Side-chain swaps in a minibinder against a DUF5069 protein

The target is a DUF5069 domain-containing protein from Verrucomicrobiota, possibly a single domain of it: MIPLISSGTAGPLGVLHLPRLWLKTLLSAVDQLPPGYKDIRVGFDFMVLEGLKIDPDAARSFIVNERPSYLGFEAWIKAQPGVDLTPANIAEVNAVVTTREKSDRARAEILATIGLPDDGTIKDSILLNALDDWHAVHAELTS

The starting design is a 78-residue helical minibinder: SGFTQEELDRIEDGFVEIYRKYRDSPKVSEILEDFLSPHVSPDIERVFEDLLDFAKDAGNEEGIRVAREALAILRRKR

Structure prediction before any mutation:
Amino acid sequence: MIPLISSGTAGPLGVLHLPRLWLKTLLSAVDQLPPGYKDIRVGFDFMVLEGLKIDPDAARSFIVNERPSYLGFEAWIKAQPGVDLTPANIAEVNAVVTTREKSDRARAEILATIGLPDDGTIKDSILLNALDDWHAVHAELTS
Amino acid sequence: SGFTQEELDRIEDGFVEIYRKYRDSPKVSEILEDFLSPHVSPDIERVFEDLLDFAKDAGNEEGIRVAREALAILRRKR
Repeated sequence: MIPLISSGTAGPLGVLHLPRLWLKTLLSAVDQLPPGYKDIRVGFDFMVLEGLKIDPDAARSFIVNERPSYLGFEAWIKAQPGVDLTPANIAEVNAVVTTREKSDRARAEILATIGLPDDGTIKDSILLNALDDWHAVHAELTS
Repeated sequence: SGFTQEELDRIEDGFVEIYRKYRDSPKVSEILEDFLSPHVSPDIERVFEDLLDFAKDAGNEEGIRVAREALAILRRKR
């Protein structure tokens, strides 16, 4: 199953990427995450969790072992000792997600896959990940 | 190549565990070398090139540093 939640989406906690992180990890736990997608890794997953002062290994273990609903995952986050859910910190974490551009290599690969030119007009990580997801969903539904 | 997708995924997961636990350790290069030695191939190098891109895409400076070290180890053993 393609994890069709954008990194630009937040749940009630207001933290961008957190719903996508949860869905990818849950799909991995039930062996339904397709090739080319990975649960918790060194990208936005680590930056968001560590920005909130959450141990990424603990978050992964919780999702894998307990298989929570998304709201159950947010409740777990709120209960973690030392978690930083202040509005200023959440804004800082969200800025990491909203301001990042794909590396030249990753951008070129996604644009080639979806059939767009690499002319410098599309560099945003959130948008490129979404276009890659939509391309994959369309291919799956029309194959 | 001689690696299945399941084997590539397991090796990537092993790296992520090493990164989480040992990224600040003075032994991280030794730990990475021991971990990577049985897995040298172009397919594994591609896994670490993708990991480096993920770290760059997120601005994760520690992730960039450790993924580069893994690539350097793989390229030396190639």

The target site has a hydrophobic patch, including V42, F44, F46 and M47, with basic K38, R41, K102 and R105 and acidic E50 and D57 around it. The binder meets it mainly with helices 1 and 3 and the loop after each. Every structure and binding effect described here is predicted by computation, not measured. Each round is compared with the reference, the best design up to that point. Swaps always refer to the binder.

Round 1 combines R20Y with R46E, and the variant is expected to be a much weaker binder. In the reference, R20 on helix 1 lies against target F46, P56 and D57, while R46 on helix 3 sits near the like-charged target R105 and forms a salt bridge with target E109. Glutamate might relieve that repulsion but would create another with E109. No reliable pose emerges, and neither swap can be blamed alone.

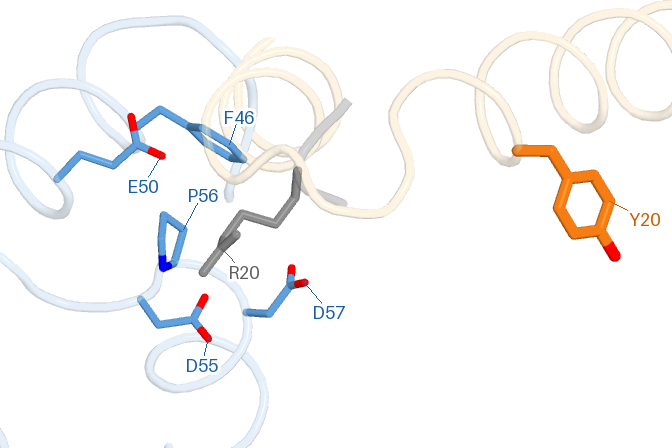
R20Y laid onto the reference pose near target F46, P56 and D57, with the old side chain gray, the new one orange and target residues blue. The close-ups each come from a single predicted structure, whose polar contacts are dashed; the description keeps to bonds found in a majority of the models.

Round 2 tries R23K and E49G, a pair that is far inferior by the score. R23, in the loop after helix 1, makes a salt bridge with target E50, whereas E49 only grazes target R105. Lysine keeps the charge with less reach, and glycine tends to destabilize helices. Either could matter, but the model cannot place this variant with confidence.

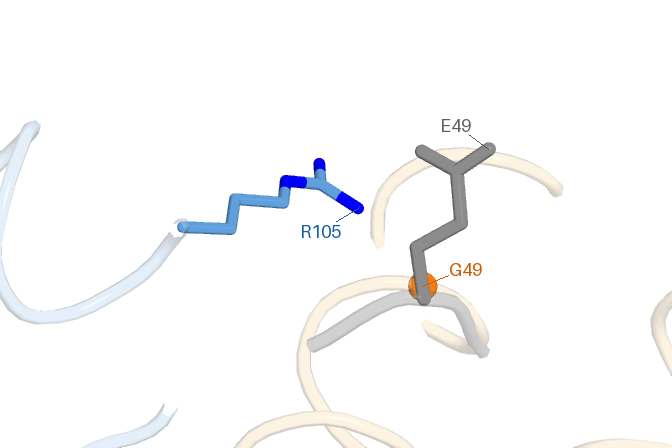
E49G beside target R105.

Round 3 brings Q5A and A55L, and a much weaker binder is expected. Q5 on helix 1 has no lasting contact with the target, and A55 on helix 3 just brushes target V42. Leucine may be too bulky there, though with two swaps and no dependable pose that remains a guess.

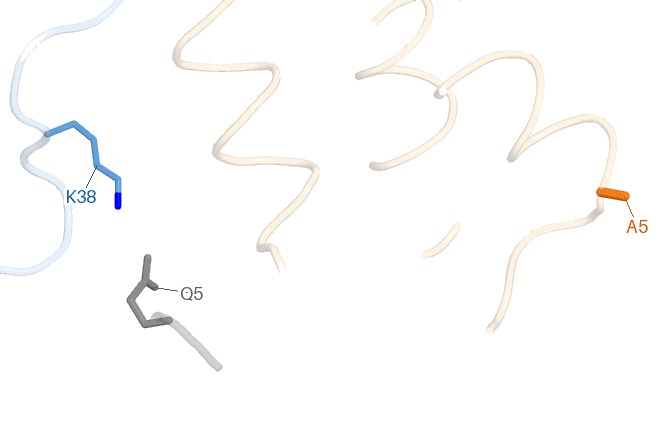
Q5A laid onto the reference pose, with target K38.

Round 4 makes F54E and K56E on helix 3. The result is expected to be a stronger binder and becomes the reference. F54 simply rested on target R41. E54 keeps that contact, adds a salt bridge to R41, packs against target V42 and G43, and hydrogen-bonds to the G43 backbone. A carboxylate suits both an arginine and a loop's exposed amides. Position 56 keeps its backbone hydrogen bond with target R100, while binder Y19 slips off target V42 and F46. The new contacts point toward E54, but this round cannot divide the credit.

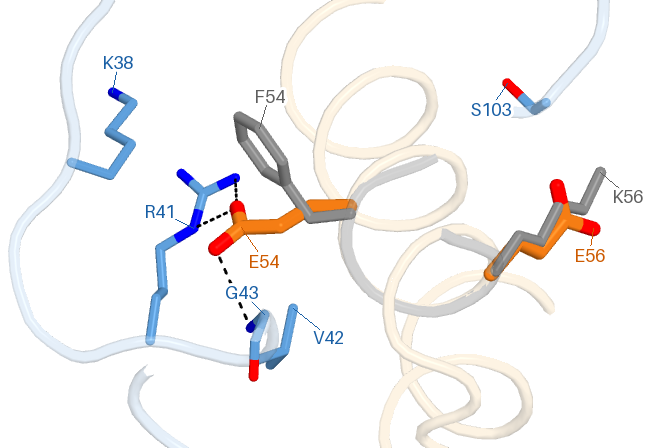
F54E and K56E with target K38, R41, V42, G43 and S103.

Round 5 pairs E54D with N60M and is far inferior by the score, with no trustworthy pose. Aspartate may be too short to reach both target R41 and the G43 backbone as E54 does. N60, in the loop after helix 3, hydrogen-bonds to the backbone of target V42 and packs against F46 and M47. Methionine is hydrophobic enough for that patch but lacks the amide for such a bond.

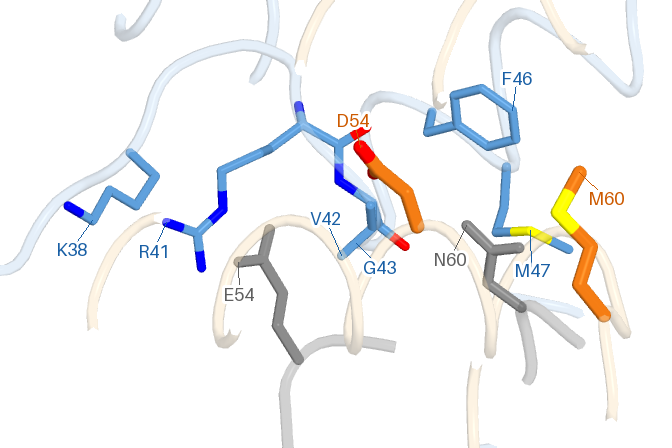
E54D and N60M laid onto the reference pose, with target R41, V42, G43, F46 and M47.

Round 6 introduces E56P and D57Q, which are expected to make a much weaker binder. Both binder positions form backbone hydrogen bonds with target R100, and D57 also has a salt bridge to target K102 and a hydrogen bond to the S103 backbone. Proline could distort the end of helix 3, and glutamine gives up the charge. The pose is too uncertain to separate these possibilities.

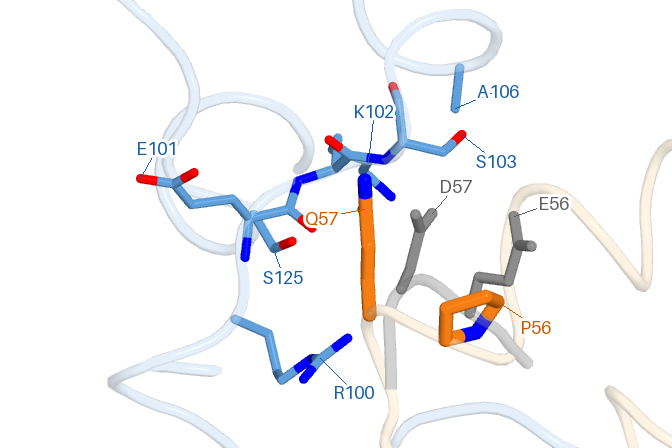
E56P and D57Q laid onto the reference pose, with target R100, E101, K102 and S103.

Round 7 tests E17R alone. It is superior by the score and is carried into the reference. Neither side chain touches the target steadily, so direct contact does not explain the gain. Elsewhere on helix 1, E12 gains a salt bridge with target K38, V16 packs on target R41, and Y19 returns to target V42, which binder L51 leaves. The charge reversal may help this helix settle against the site.

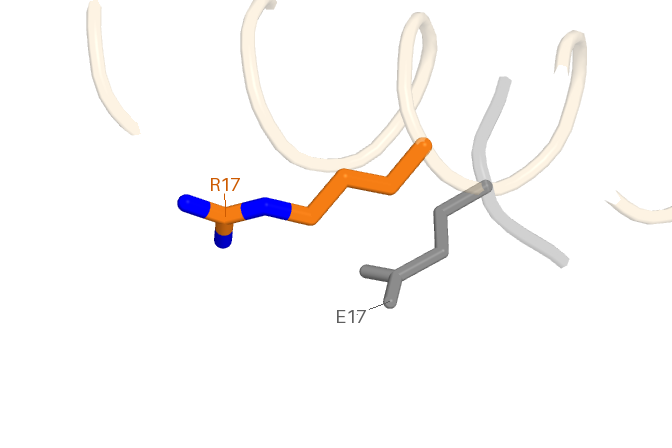
E17R, with no target residue close enough to be drawn.

Round 8 swaps in R20F, and the variant is expected to be a far weaker binder. In the current reference, R20 hydrogen-bonds to the backbone of target I40 and forms a salt bridge with target D57. Phenylalanine can do neither. In this sequence, the variant finds no convincing pose that would show what it offers in exchange.

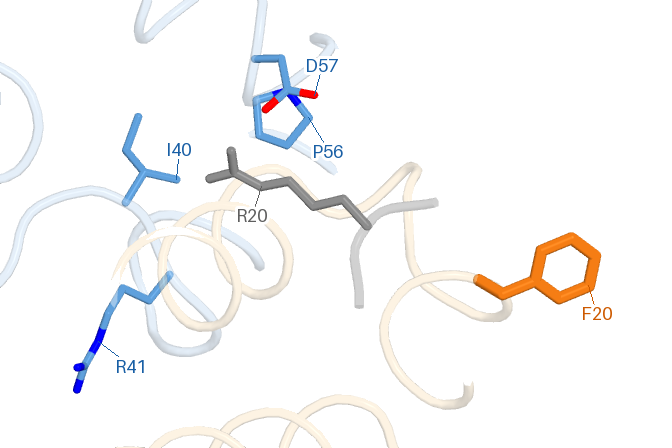
R20F laid onto the reference pose, with target I40, R41, P56 and D57.

Round 9, Y19F, is inferior by the score. Y19 on helix 1 packs against target V42 and F46, but F19 holds no steady contact here. Binder E12 and V16 also lose contacts with target K38 and R41, although R17 gains a salt bridge with target D57. Only a hydroxyl has gone, and the contacts do not reveal why the helix responds this way.

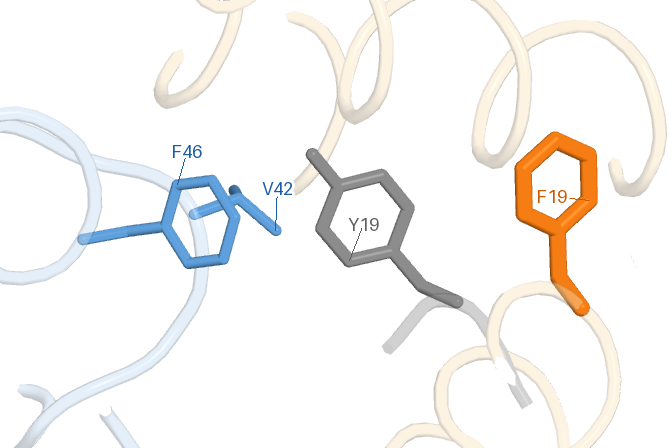
Y19F with target V42 and F46.

Round 10 puts R20F together with Y22H, and again a much weaker binder is expected, with no well-defined pose. Y22 on helix 1 makes no regular contact with the target. R20F alone fared similarly, so histidine provides no rescue and its own effect is unknown.

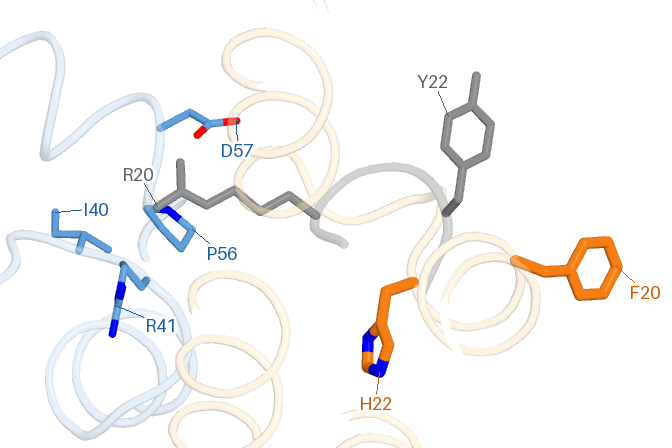
R20F and Y22H laid onto the reference pose, with target I40, R41, P56 and D57.

Round 11 makes R23V, which is far inferior by the score. The salt bridge to target E50 disappears, and the short, neutral valine makes no lasting contact. Binder E12, V16 and Y19 lose contacts with target K38, R41 and V42 as well, suggesting that R23 helps hold all of helix 1 in position.

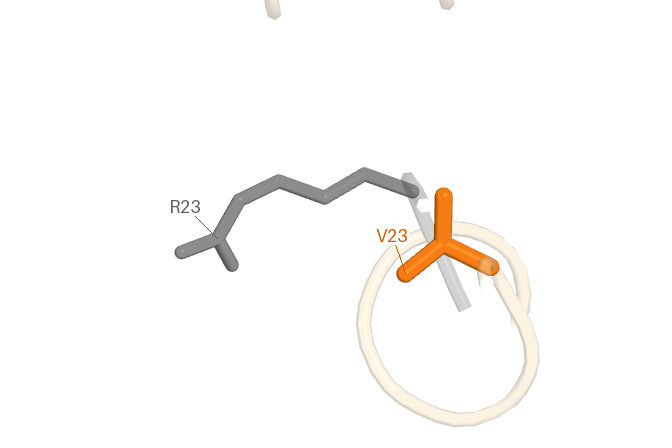
R23V, with the old binder laid onto the new pose and no target residue near enough to be drawn.

Round 12 joins Y19F to S25N. The pair is about level by the score, so the reference stands. This time F19 packs against target V42 and F46 just as tyrosine does, while loop position 25 stays clear of the target before and after. The hydroxyl is apparently not essential for that packing, though the contacts do not say how S25N offsets the loss in round 9.

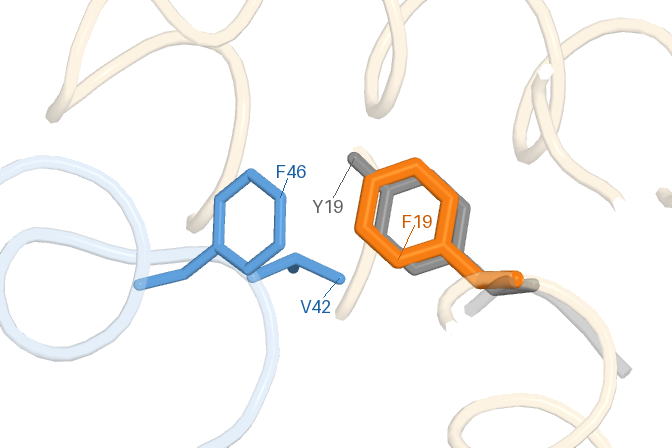
Y19F as modelled in round 12, with target V42 and F46.

Round 13 changes helix 3 with E54Q and A58T, and the design is expected to be a much weaker binder. E54 in this reference pairs with target R41 and hydrogen-bonds to the backbones of V42 and G43. Glutamine has the length but not the charge. A58 fits against target G43 and F44, where a branched threonine may be crowded. Without a reliable pose, both remain suspects.

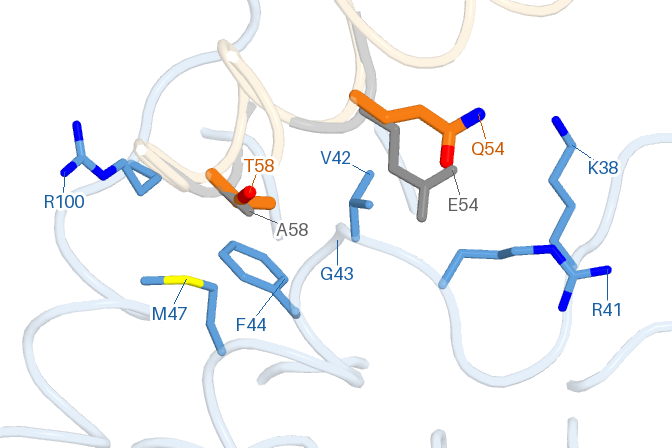
E54Q and A58T with target R41, V42, G43 and F44.

Round 14 restores the starting residue with E54F. The reversal is far inferior by the score and leaves the pose unresolved. The ring can form neither the salt bridge with target R41 nor the hydrogen bonds to the loop backbone. Because this swap stands alone, it shows that the reference depends on E54, supporting the reading of round 4.

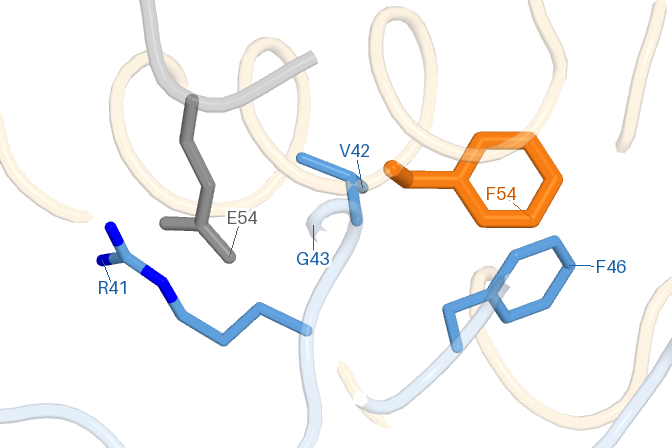
E54F laid onto the reference pose, with target R41, V42, G43 and F46.

Round 15 tries R23L, for which a far weaker binder is expected. Like valine, leucine loses the salt bridge with target E50 and finds no steady replacement, and binder E12 and V16 come away from target R41. A larger hydrophobic side chain is therefore no substitute. Along with the lysine variant, confounded though that was, this suggests a need for arginine's charge and reach.

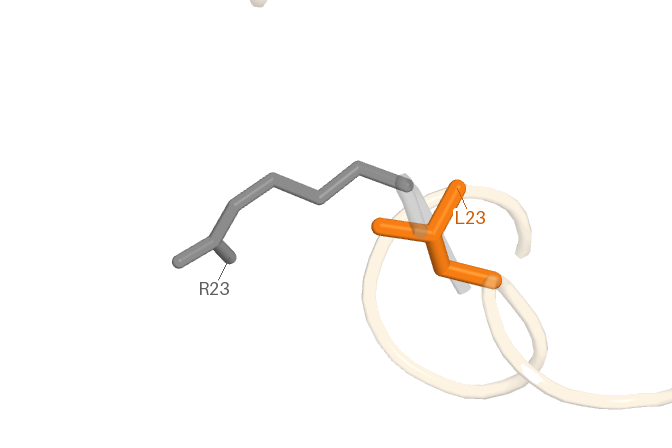
R23L, with the old binder laid onto the new pose and no target residue within drawing range.

Round 16 places A67I on helix 4 and is essentially unchanged by the score, so it is not kept. Alanine has no stable contact with the target, while the larger isoleucine reaches target V42. The chemistry is well matched, but an added hydrophobic contact need not bring a predicted gain.

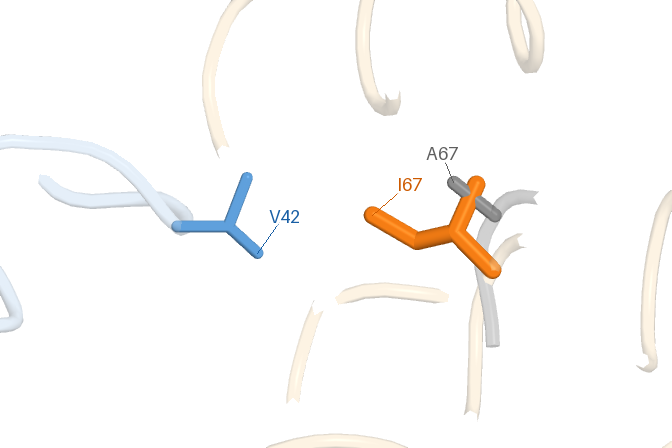
A67I with target V42.

Round 17 combines R20F and A67I. This design is expected to be a stronger binder and becomes the reference. F20 gives up arginine's polar bonds and packs against target I40, R41, F46, P56 and D57, while I67 touches target V42. Binder R17 now supplies the salt bridge to target D57, despite lying near the like-charged target R60. R20F alone was strongly unfavorable and A67I alone was neutral, so the gain belongs to the pair. Perhaps I67 steadies an arrangement in which the ring can seat and R17 can take over the charge pairing.

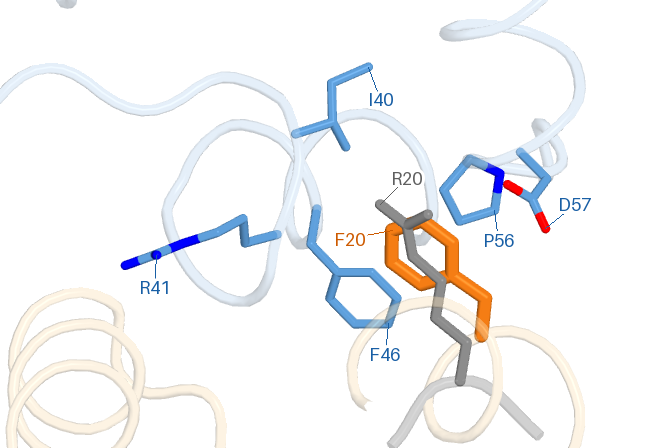
R20F with target I40, R41, F46, P56 and D57.

The round 17 design is the best overall and is far superior to the start by the score. It carries E17R, R20F, F54E, K56E and A67I: SGFTQEELDRIEDGFVRIYFKYRDSPKVSEILEDFLSPHVSPDIERVFEDLLDEAEDAGNEEGIRVIREALAILRRKR

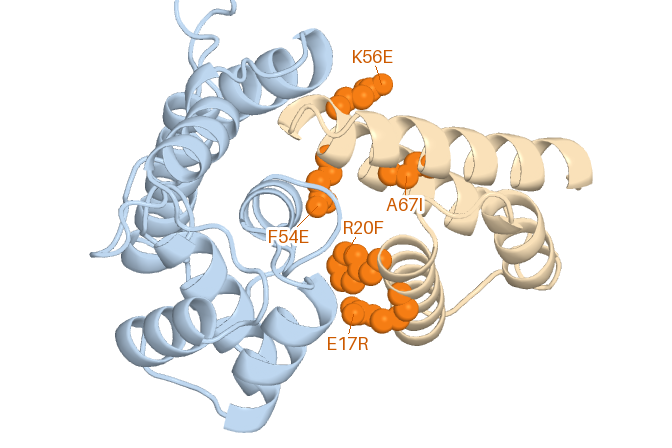
The final complex, with the target pale blue, the binder pale orange and side chains that differ from the start as orange spheres.

For this target, the predictions favor hydrophobic packing on V42 and F46, anchored by well-placed charges. The clearest preferences in the binder are glutamate at 54, for target R41 and the adjoining loop backbone, and arginine at 23, for target E50. Arginine at 17 also helps. An aromatic ring at 19 covers target V42 and F46, with tyrosine the safer choice, and phenylalanine at 20 is favored when isoleucine accompanies it at 67.

On weaker evidence, since these positions changed only in pairs, the predictions favor keeping binder D57 for target K102 and S103, N60 for the target V42 backbone, and small residues at 55 and 58. They disfavor hydrophobic replacements at 23 and 54, and phenylalanine at 20 without its partner. Shortening or neutralizing E54, or putting glycine or proline into helix 3, also appears only in designs predicted to bind much more weakly.